# Exploring a nanobody interface on a Virgibacillus thioredoxin family protein

The surface this nanobody covers on its target, a thioredoxin family protein from Virgibacillus, combines one face of a helix, the exposed edge of a beta sheet and a neighboring loop. All structures here are modelled, and every effect on binding comes from computation rather than experiment.

Target sequence: MIHITFYTKAKCSLCDEALSLVELLINDYSCTLEIRDIYSNEEWLEKYHLSIPVISVDGIELNCEQISFESLDATFREAQKKHKA

Starting nanobody: QVQLVESGGGLVQAGGSLRLSCAASGRTDSIKMMGWFRQAPGKERESVAAISRKGNITHYADSVKGRFTISRDNSKNTVYLQMNSLKPEDTAVYYCAAQDRIGPLYPEYVDYWGQGTQVTVSS

Backbone model:
């Protein structure tokens, strides 16, 4: 099972758009998604506030400049292959 | 038109556990996330936890993660909040909330609110 973490914040349209892309793809794969608001944790805020949204797929991170439908789909497919292999 | 009804609140000693339930009824087809807010006296309402309809997408407030677990029964449109290792600062009215979009429960996105159930944790 793929473990996904999504880092976001309130009032972030780019974050909302990225999460919509994740919603389109996530049910095609065997995975769970944990959403994290970076303002609830000082370590997350320090690490991610300039790069959100950030998605981690089994530890492989994509930041706001890297997230697209195509990059998400490729990343999910690669993670799924590792779990099946 | 969605109605949310909470149950399971009460008084418990610190270190104890409670399980909250929220049953949704009505036109629930559009609901994508359900979960819980809480509001302590004199404080603003804060998000606690949320779960998607399929149960595969979750959010937890940092202050409750590891202690609280959100879950759902897909056949009953019901979500549960298992609250363990309770602390006096968890004392609040807990409100069930639902929204028509995936994501954390933010007050401005919430489409439906429950009436609230009191949780009191004594030292």
């Amino acid at each position: 099972m793929i473990h996904i973490t999504f880092y976001t914040k309130a009032k972030c349209s780019l974050c909302d758009e990225a999460l919509s892309l994740v919603e389109l793809l996530i049910n095609d794969y065997s995975c769970t998604l944990e959403i994290r608001d970076i303002y609830s944790n000082e370590e997350w805020l320090e690490k991610y506030h300039l790069s959100i949204p950030v998605i981690s797929v089994d530890g492989i991170e994509l930041n706001c400049e890297q997230i697209s439908f195509e990059s998400l789909d490729a990343t999910f497919r690669e993670a799924q292959k590792k779990h099946k292999a | 038109q969605v109605q949310l009804v909470e149950s399971g609140g009460g008084l418990v000693q610190a270190g104890g556990s409670l399980r909250l339930s929220c049953a949704a009824s009505g036109r629930t087809d559009s609901i994508k996330m359900m979960g819980w807010f809480r509001q302590a006296p004199g404080k603003e309402r804060e998000s606690v936890a949320a779960i998607s309809r399929k149960g595969n997408i979750t959010h937890y407030a940092d202050s409750v993660k590891g202690r609280f677990t959100i879950s759902r029964d897909n056949s009953k449109n019901t979500v549960y909040l298992q609250m363990n290792s309770l602390k006096p600062e968890d004392t609040a009215v807990y409100y069930c909330a639902a929204q028509d979009r995936i994501g954390p429960l933010y007050p401005e996105y919430v489409d439906y609110w429950g009436q609230g159930t009191q949780v009191t944790v004594s030292s």

Residues are numbered sequentially along each chain, without an antibody numbering scheme. In the starting model, the binder's CDR2 loop lies along the sheet edge, hydrogen bonding to the backbone of target Leu33 and Ile35. CDR3 reaches from target Asp16, Leu19 and Glu23 on the helix to Lys9 and Ala10 in the loop. Each mutant is built from, and compared with, the current lead, which is initially the starting nanobody.

1. Problem: What happens with Asn56 to Gln in CDR2, plus Ile102 to Leu and Gly103 to Leu in CDR3? Asn56 hydrogen bonds to target Asn27 and the Leu33 backbone, Ile102 rests against target Leu19 and Glu23, and Gly103 grazes target Leu19 and Ile35. Solution: The mutant is predicted to bind much worse, and has no reliable docked structure. Leucine may not fit where glycine sat, but the three effects cannot be separated.

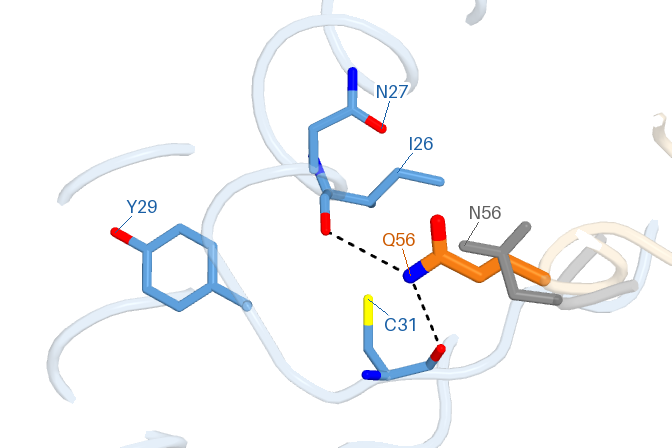
Asn56 to Gln near target Ile26, Asn27 and Cys31, with the old side chain gray, the new one orange and target residues blue. In every panel, a dashed line is a polar contact in that particular model; only those that persist from model to model count as bonds in the text.

2. Problem: How does Ile102 to His fare, at the position touching Leu19 and Glu23 on the target helix? Solution: It is predicted to be strongly deleterious, leaving the binding mode uncertain. A flat, polar ring is probably a poor partner for Leu19 and the hydrocarbon stem of Glu23.

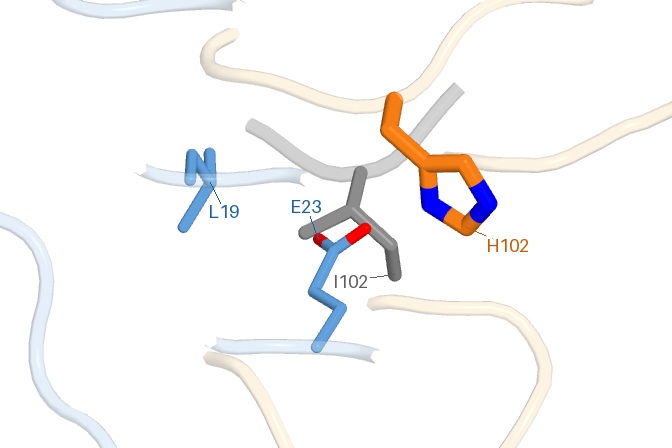
Ile102 to His beside target Leu19 and Glu23.

3. Problem: Binder Ile57 nestles against target Ile26, Leu33 and Ile35. What does Ile57 to Phe do? Solution: Predicted binding is far worse, and no dependable pose emerges. Phenylalanine is hydrophobic too, so its larger, rigid ring probably does not suit this space between helix and sheet.

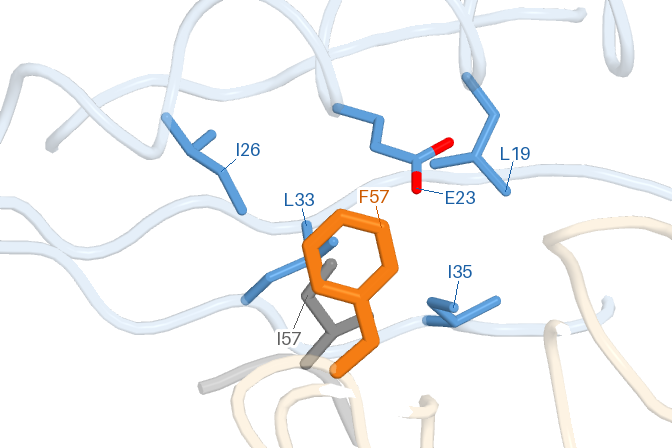
Ile57 to Phe among target Leu19, Glu23, Ile26, Leu33 and Ile35.

4. Problem: What about Asn56 to Leu, Gly103 to Leu and Tyr106 to Thr together? Asn56 bonds to target Asn27 and Leu33, and Gly103 brushes target Leu19 and Ile35. In CDR3, Tyr106 lies against target Lys9 and Ala10, hydrogen bonding to the Ala10 backbone and Asp37. Solution: This combination is predicted to bind much worse, with its placement unresolved. Threonine likely lacks tyrosine's reach, though the other replacements may also contribute.

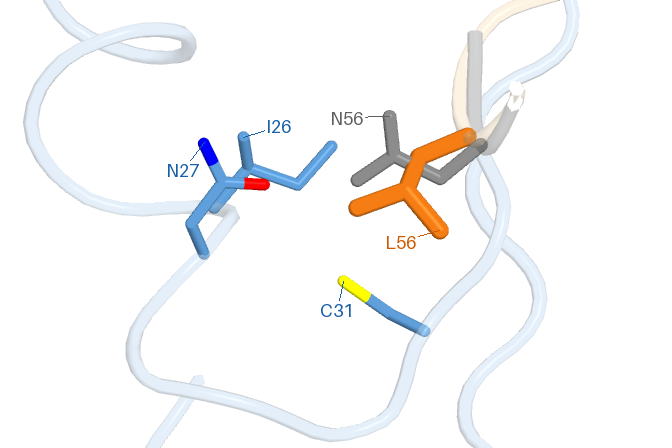
Asn56 to Leu near target Ile26, Asn27 and Cys31, with the mutant overlaid on the lead's pose.

5. Problem: What follows from Thr58 to Asp with Ile102 to Val? The Thr58 backbone pairs with target Leu33 and Ile35, while Ile102 contacts target Leu19 and Glu23. Solution: The pair is predicted to bind worse, and the docking is uncertain. Aspartate could be repelled by nearby target Glu34, or the shorter valine could cover the helix less well.

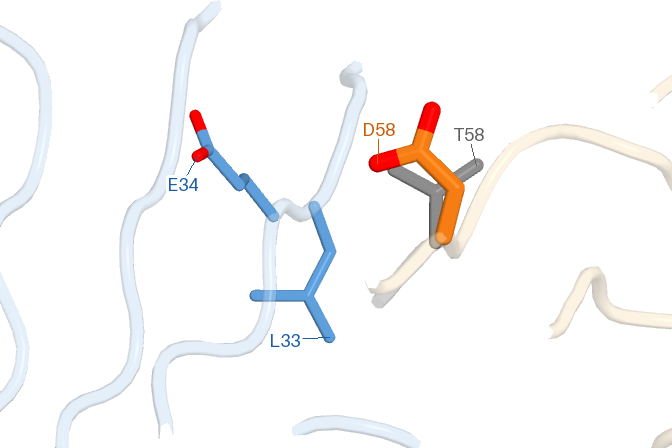
Thr58 to Asp beside target Leu33 and Glu34.

6. Problem: How do Asn56 to Ile, Ile57 to Phe and Arg101 to Lys combine? Asn56 bonds to target Asn27 and Leu33, Ile57 meets target Ile26, Leu33 and Ile35, and Arg101 in CDR3 forms a salt bridge with target Asp16. Solution: The predicted effect is severely deleterious, with no trustworthy complex. Phe57 is enough for such a loss in mutant 3, so little can be learned about its companions.

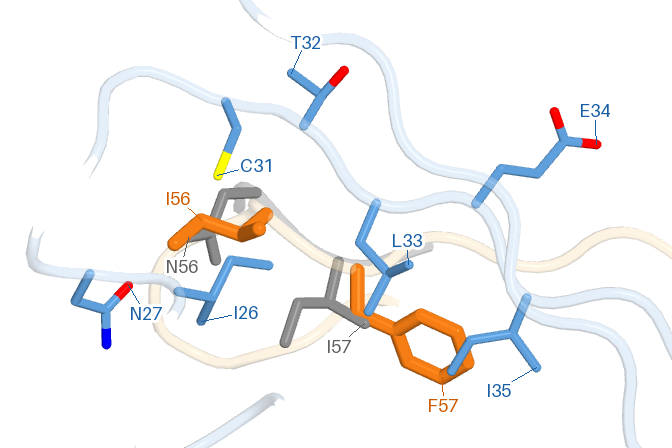
Ile57 to Phe and Asn56 to Ile near target Ile26, Asn27, Leu33 and Ile35, overlaid on the lead's pose.

7. Problem: Glu108 in CDR3 makes only glancing contact with target Lys11. What is the effect of Glu108 to Tyr? Solution: The mutant is predicted to bind worse. The tyrosine both leans on Lys11 and hydrogen bonds to it, so the contacts do not explain the decline. Losing a negative charge near the lysine is one possibility.

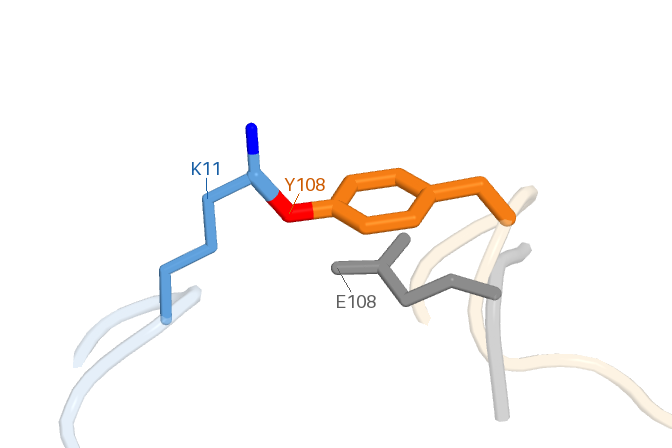
Glu108 to Tyr beside target Lys11.

8. Problem: What does Pro104 to Lys do where CDR3 sits on Thr8 and Ile35 of the target sheet? Solution: Binding is predicted to be much worse, and no clear pose remains. Even with target Asp37 nearby, a charged side chain seems ill suited to this largely nonpolar patch.

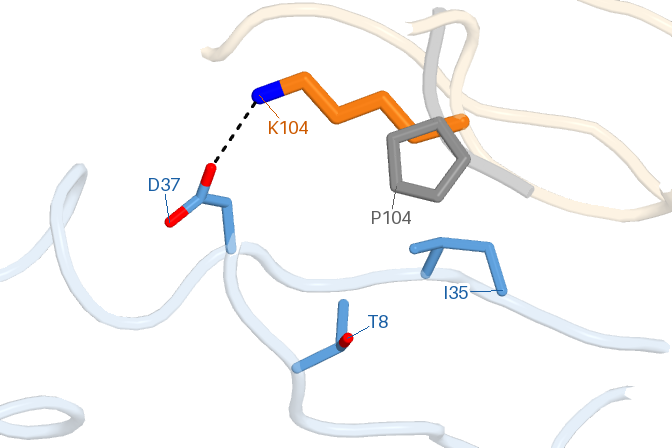
Pro104 to Lys near target Thr8, Ile35 and Asp37.

9. Problem: What comes of Asn56 to Tyr with Tyr106 to Ser? Asn56 bonds to target Asn27 and Leu33, while Tyr106 engages target Lys9, Ala10 and Asp37. Solution: Together they are predicted to be highly deleterious, and the model cannot settle on a complex. Serine keeps a hydroxyl but probably cannot deliver it to the same partners, and a ring at 56 may crowd the target.

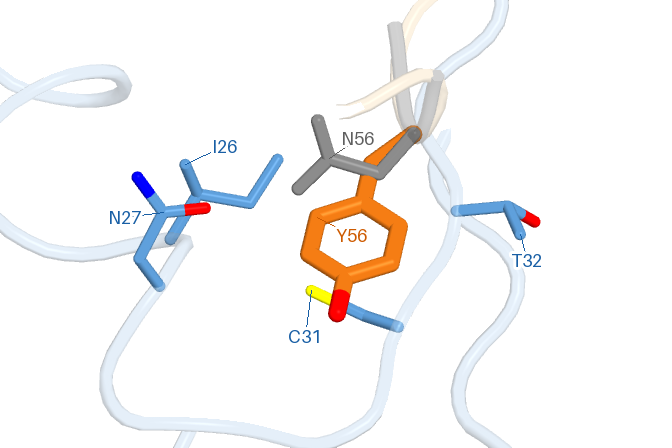
Asn56 to Tyr near target Ile26, Asn27 and Cys31, overlaid on the lead's pose.

10. Problem: What happens with Ser52 to Asn, Ile102 to Leu and Glu108 to Tyr? Ser52 in CDR2 has no consistent target contact, Ile102 touches target Leu19 and Glu23, and Glu108 skims target Lys11. Solution: The mutant is predicted to bind much better and becomes the current lead. Asn52 hydrogen bonds to Glu23, Leu102 keeps the helix contacts, and Tyr108 has no stable partner. Binder Ile57 now also touches Glu23, while binder Lys32 loses its salt bridge to it and Tyr106 leaves target Lys9. Since Tyr108 alone is unfavorable, a better fit around Glu23 is a plausible cause, but no single replacement can claim the credit.

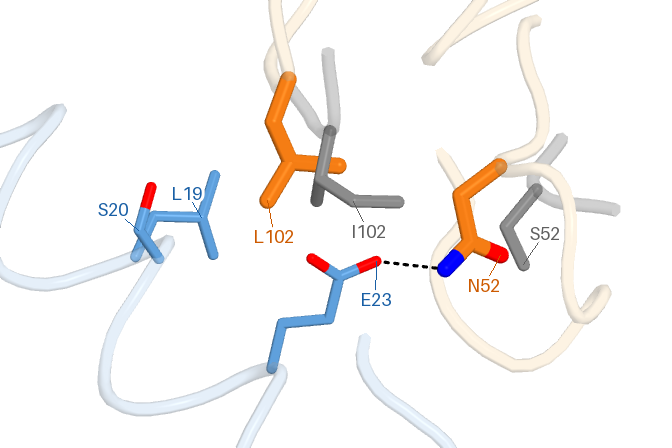
Ile102 to Leu and Ser52 to Asn near target Leu19, Ser20 and Glu23.

11. Problem: Arg101 pairs with target Asp16, and Pro104 rests on target Thr8 and Ile35. How do Arg101 to Gly and Pro104 to Thr perform? Solution: They are predicted to bind far worse, without a credible pose. Glycine removes the charge and may loosen CDR3, while threonine brings polarity to the sheet contact. Either could matter.

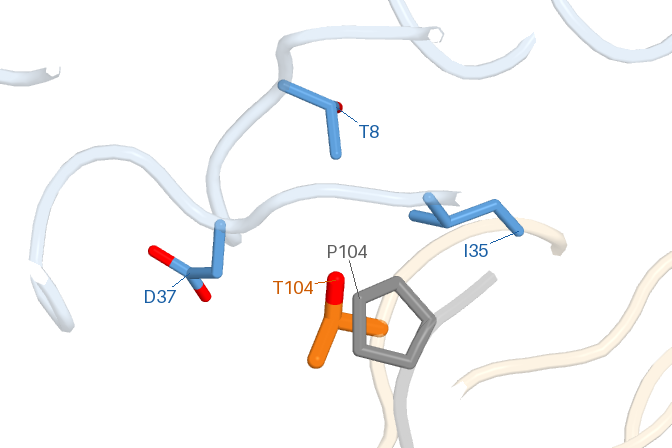
Pro104 to Thr near target Thr8, Ile35 and Asp37.

12. Problem: What does Leu102 to Asp do at the contact with target Leu19 and Glu23? Solution: The replacement is predicted to be very deleterious, and the binder's position becomes unclear. Aspartate likely sacrifices hydrophobic contact while placing a negative charge beside Glu23.

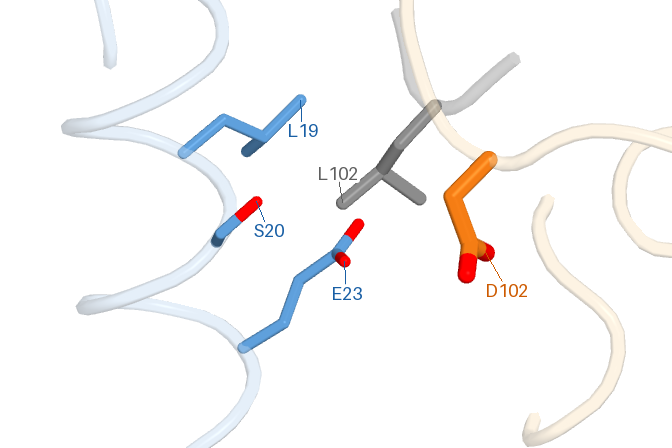
Leu102 to Asp near target Leu19, Ser20 and Glu23.

13. Problem: What about Arg101 to Lys, at the salt bridge to target Asp16, with Pro104 to Ile, over target Thr8 and Ile35? Solution: This pair is predicted to bind better, and both replacements enter the current lead. Lys101 preserves the salt bridge, and Ile104 lies against target Ile35 and Asp37. A branched hydrophobe may cover the sheet better than proline, though neither replacement is tested alone.

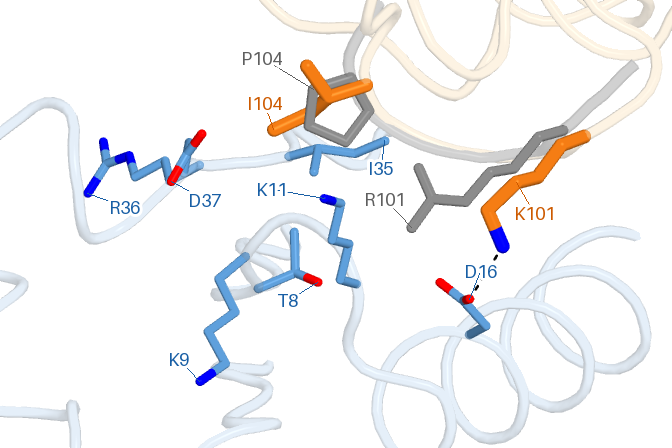
Pro104 to Ile and Arg101 to Lys near target Thr8, Asp16, Ile35 and Asp37.

14. Problem: How does Gly103 to Met work with Tyr106 to Asn? Gly103 lightly touches target Leu19 and Ile35, while Tyr106 contacts target Ala10 and hydrogen bonds to its backbone and to Asp37. Solution: Predicted binding is much worse, with no reliable docking. Methionine may need more room than glycine leaves, and asparagine probably cannot stand in for the ring.

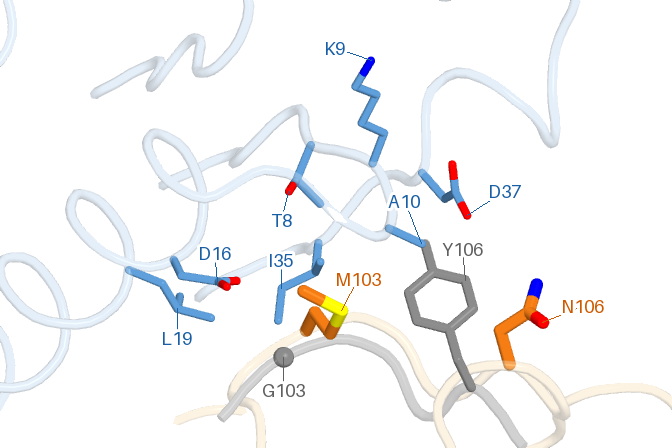
Gly103 to Met and Tyr106 to Asn near target Ala10, Leu19, Ile35 and Asp37.

15. Problem: What results from Lys101 to His, Ile104 to Gln and Tyr106 to Gln? On the target, Lys101 pairs with Asp16, Ile104 touches Ile35 and Asp37, and Tyr106 bonds to Ala10 and Asp37. Solution: The trio is predicted to be strongly deleterious, and its binding mode is undefined. Histidine is mostly uncharged at neutral pH and the glutamines give up nonpolar surface, so several contacts may suffer at once.

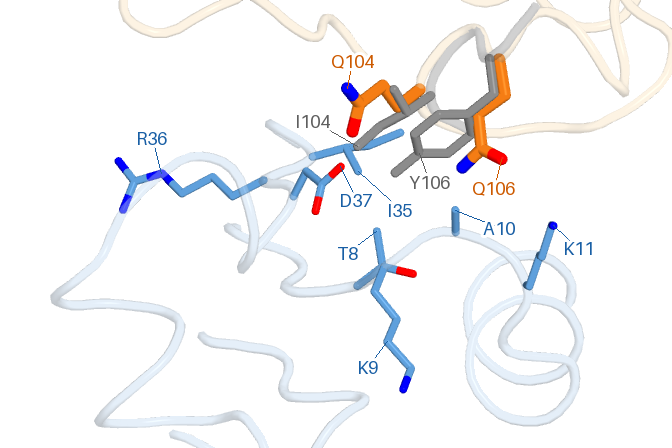
Ile104 to Gln and Tyr106 to Gln near target Ala10, Ile35 and Asp37, overlaid on the lead's pose.

16. Problem: In the current lead, Tyr109 of CDR3 hydrogen bonds to the backbone of target Lys11. What does Tyr109 to Arg do? Solution: It is predicted to be beneficial, and this mutant takes over as the current lead. Arg109 forms a salt bridge with target Asp16, while Lys101 loses its own. Binder Tyr108 gains a hydrogen bond to the Lys11 backbone and Tyr106 returns to target Lys9, although Asn56 loses its bond to target Asn27. Arginine may reach Asp16 from a better angle, letting CDR3 settle against the target loop.

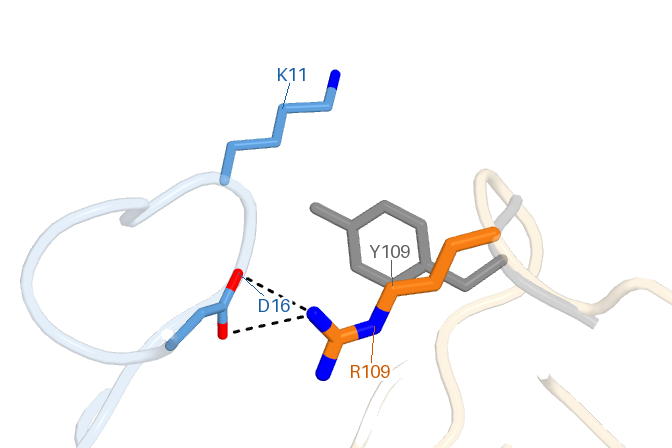
Tyr109 to Arg near target Lys11 and Asp16.

17. Problem: Leu102 meets target Leu19 and Glu23, and Ile104 covers target Thr8, Ile35 and Asp37. What is the effect of Leu102 to Tyr with Ile104 to Thr? Solution: The mutant is predicted to bind far worse and yields no convincing pose. Both replacements add polarity to aliphatic contacts, and tyrosine may also be too bulky.

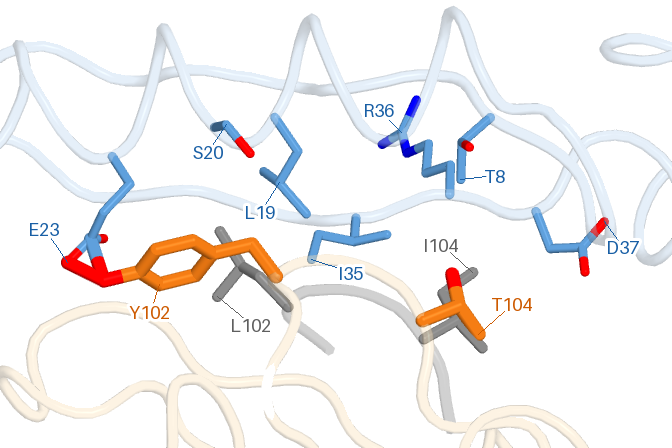
Leu102 to Tyr and Ile104 to Thr near target Thr8, Leu19, Glu23 and Ile35.

18. Problem: How do Asn52 to Lys, Asn56 to Asp and His59 to Tyr fare in CDR2? Asn52 now only grazes target Glu23, Asn56 pairs with the target Leu33 backbone, and His59 rests on target Ile35. Solution: The set is predicted to be severely deleterious, with the docking left in doubt. Lysine near Glu23 looks complementary, but new charges and a larger ring could disturb the strand pairing. The cause remains unresolved.

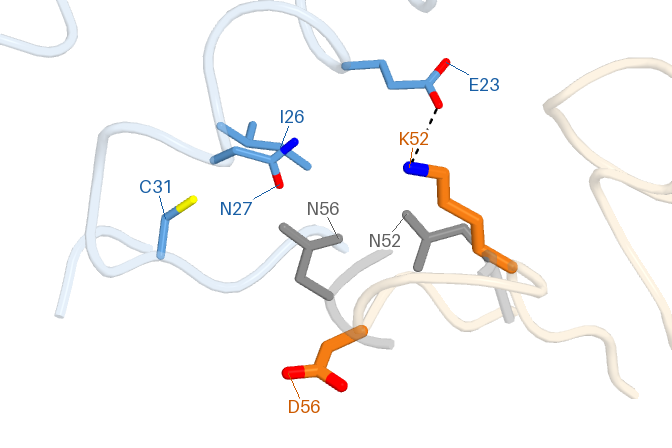
Asn56 to Asp and Asn52 to Lys near target Glu23, Ile26, Asn27 and Cys31.

The best design overall is mutant 16, carrying Ser52 to Asn, Arg101 to Lys, Ile102 to Leu, Pro104 to Ile, Glu108 to Tyr and Tyr109 to Arg. It is predicted to bind much better than the starting nanobody, with a confidently modelled interface.

Final sequence: QVQLVESGGGLVQAGGSLRLSCAASGRTDSIKMMGWFRQAPGKERESVAAINRKGNITHYADSVKGRFTISRDNSKNTVYLQMNSLKPEDTAVYYCAAQDKLGILYPYRVDYWGQGTQVTVSS

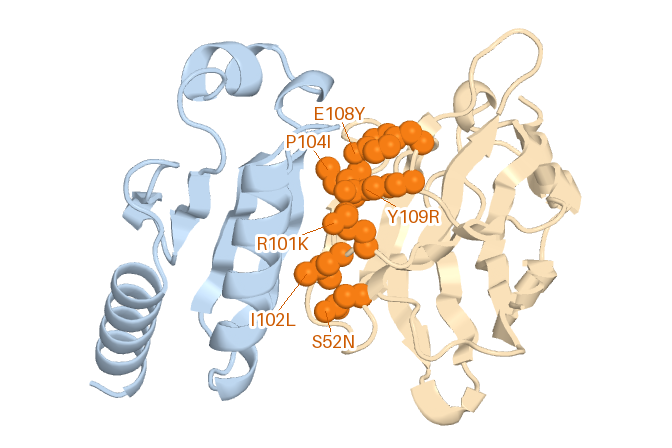
The final complex, with the target pale blue, the binder pale orange and side chains that differ from the start as orange spheres.

What does this target want from a binder? The predictions favor a CDR2 that pairs its backbone with target Leu33 and Ile35 through Asn56 and Thr58, supported by His59 on Ile35 and framework Lys65 on target Glu34. They favor aliphatic side chains across the helix and sheet: Ile57 against target Ile26, Leu33 and Ile35, Leu102 on target Leu19 and Glu23, and Ile104 over target Thr8, Ile35 and Asp37. Beyond that core, they favor a positive charge for target Asp16, supplied here by Arg109, and Tyr106 spanning target Ala10 and Asp37.

The clearest predicted liabilities are phenylalanine at binder position 57, histidine or aspartate at 102, and lysine at 104. The predictions also favor keeping Asn56, Gly103 and Tyr106, although that evidence is weaker because these positions are only ever replaced alongside others.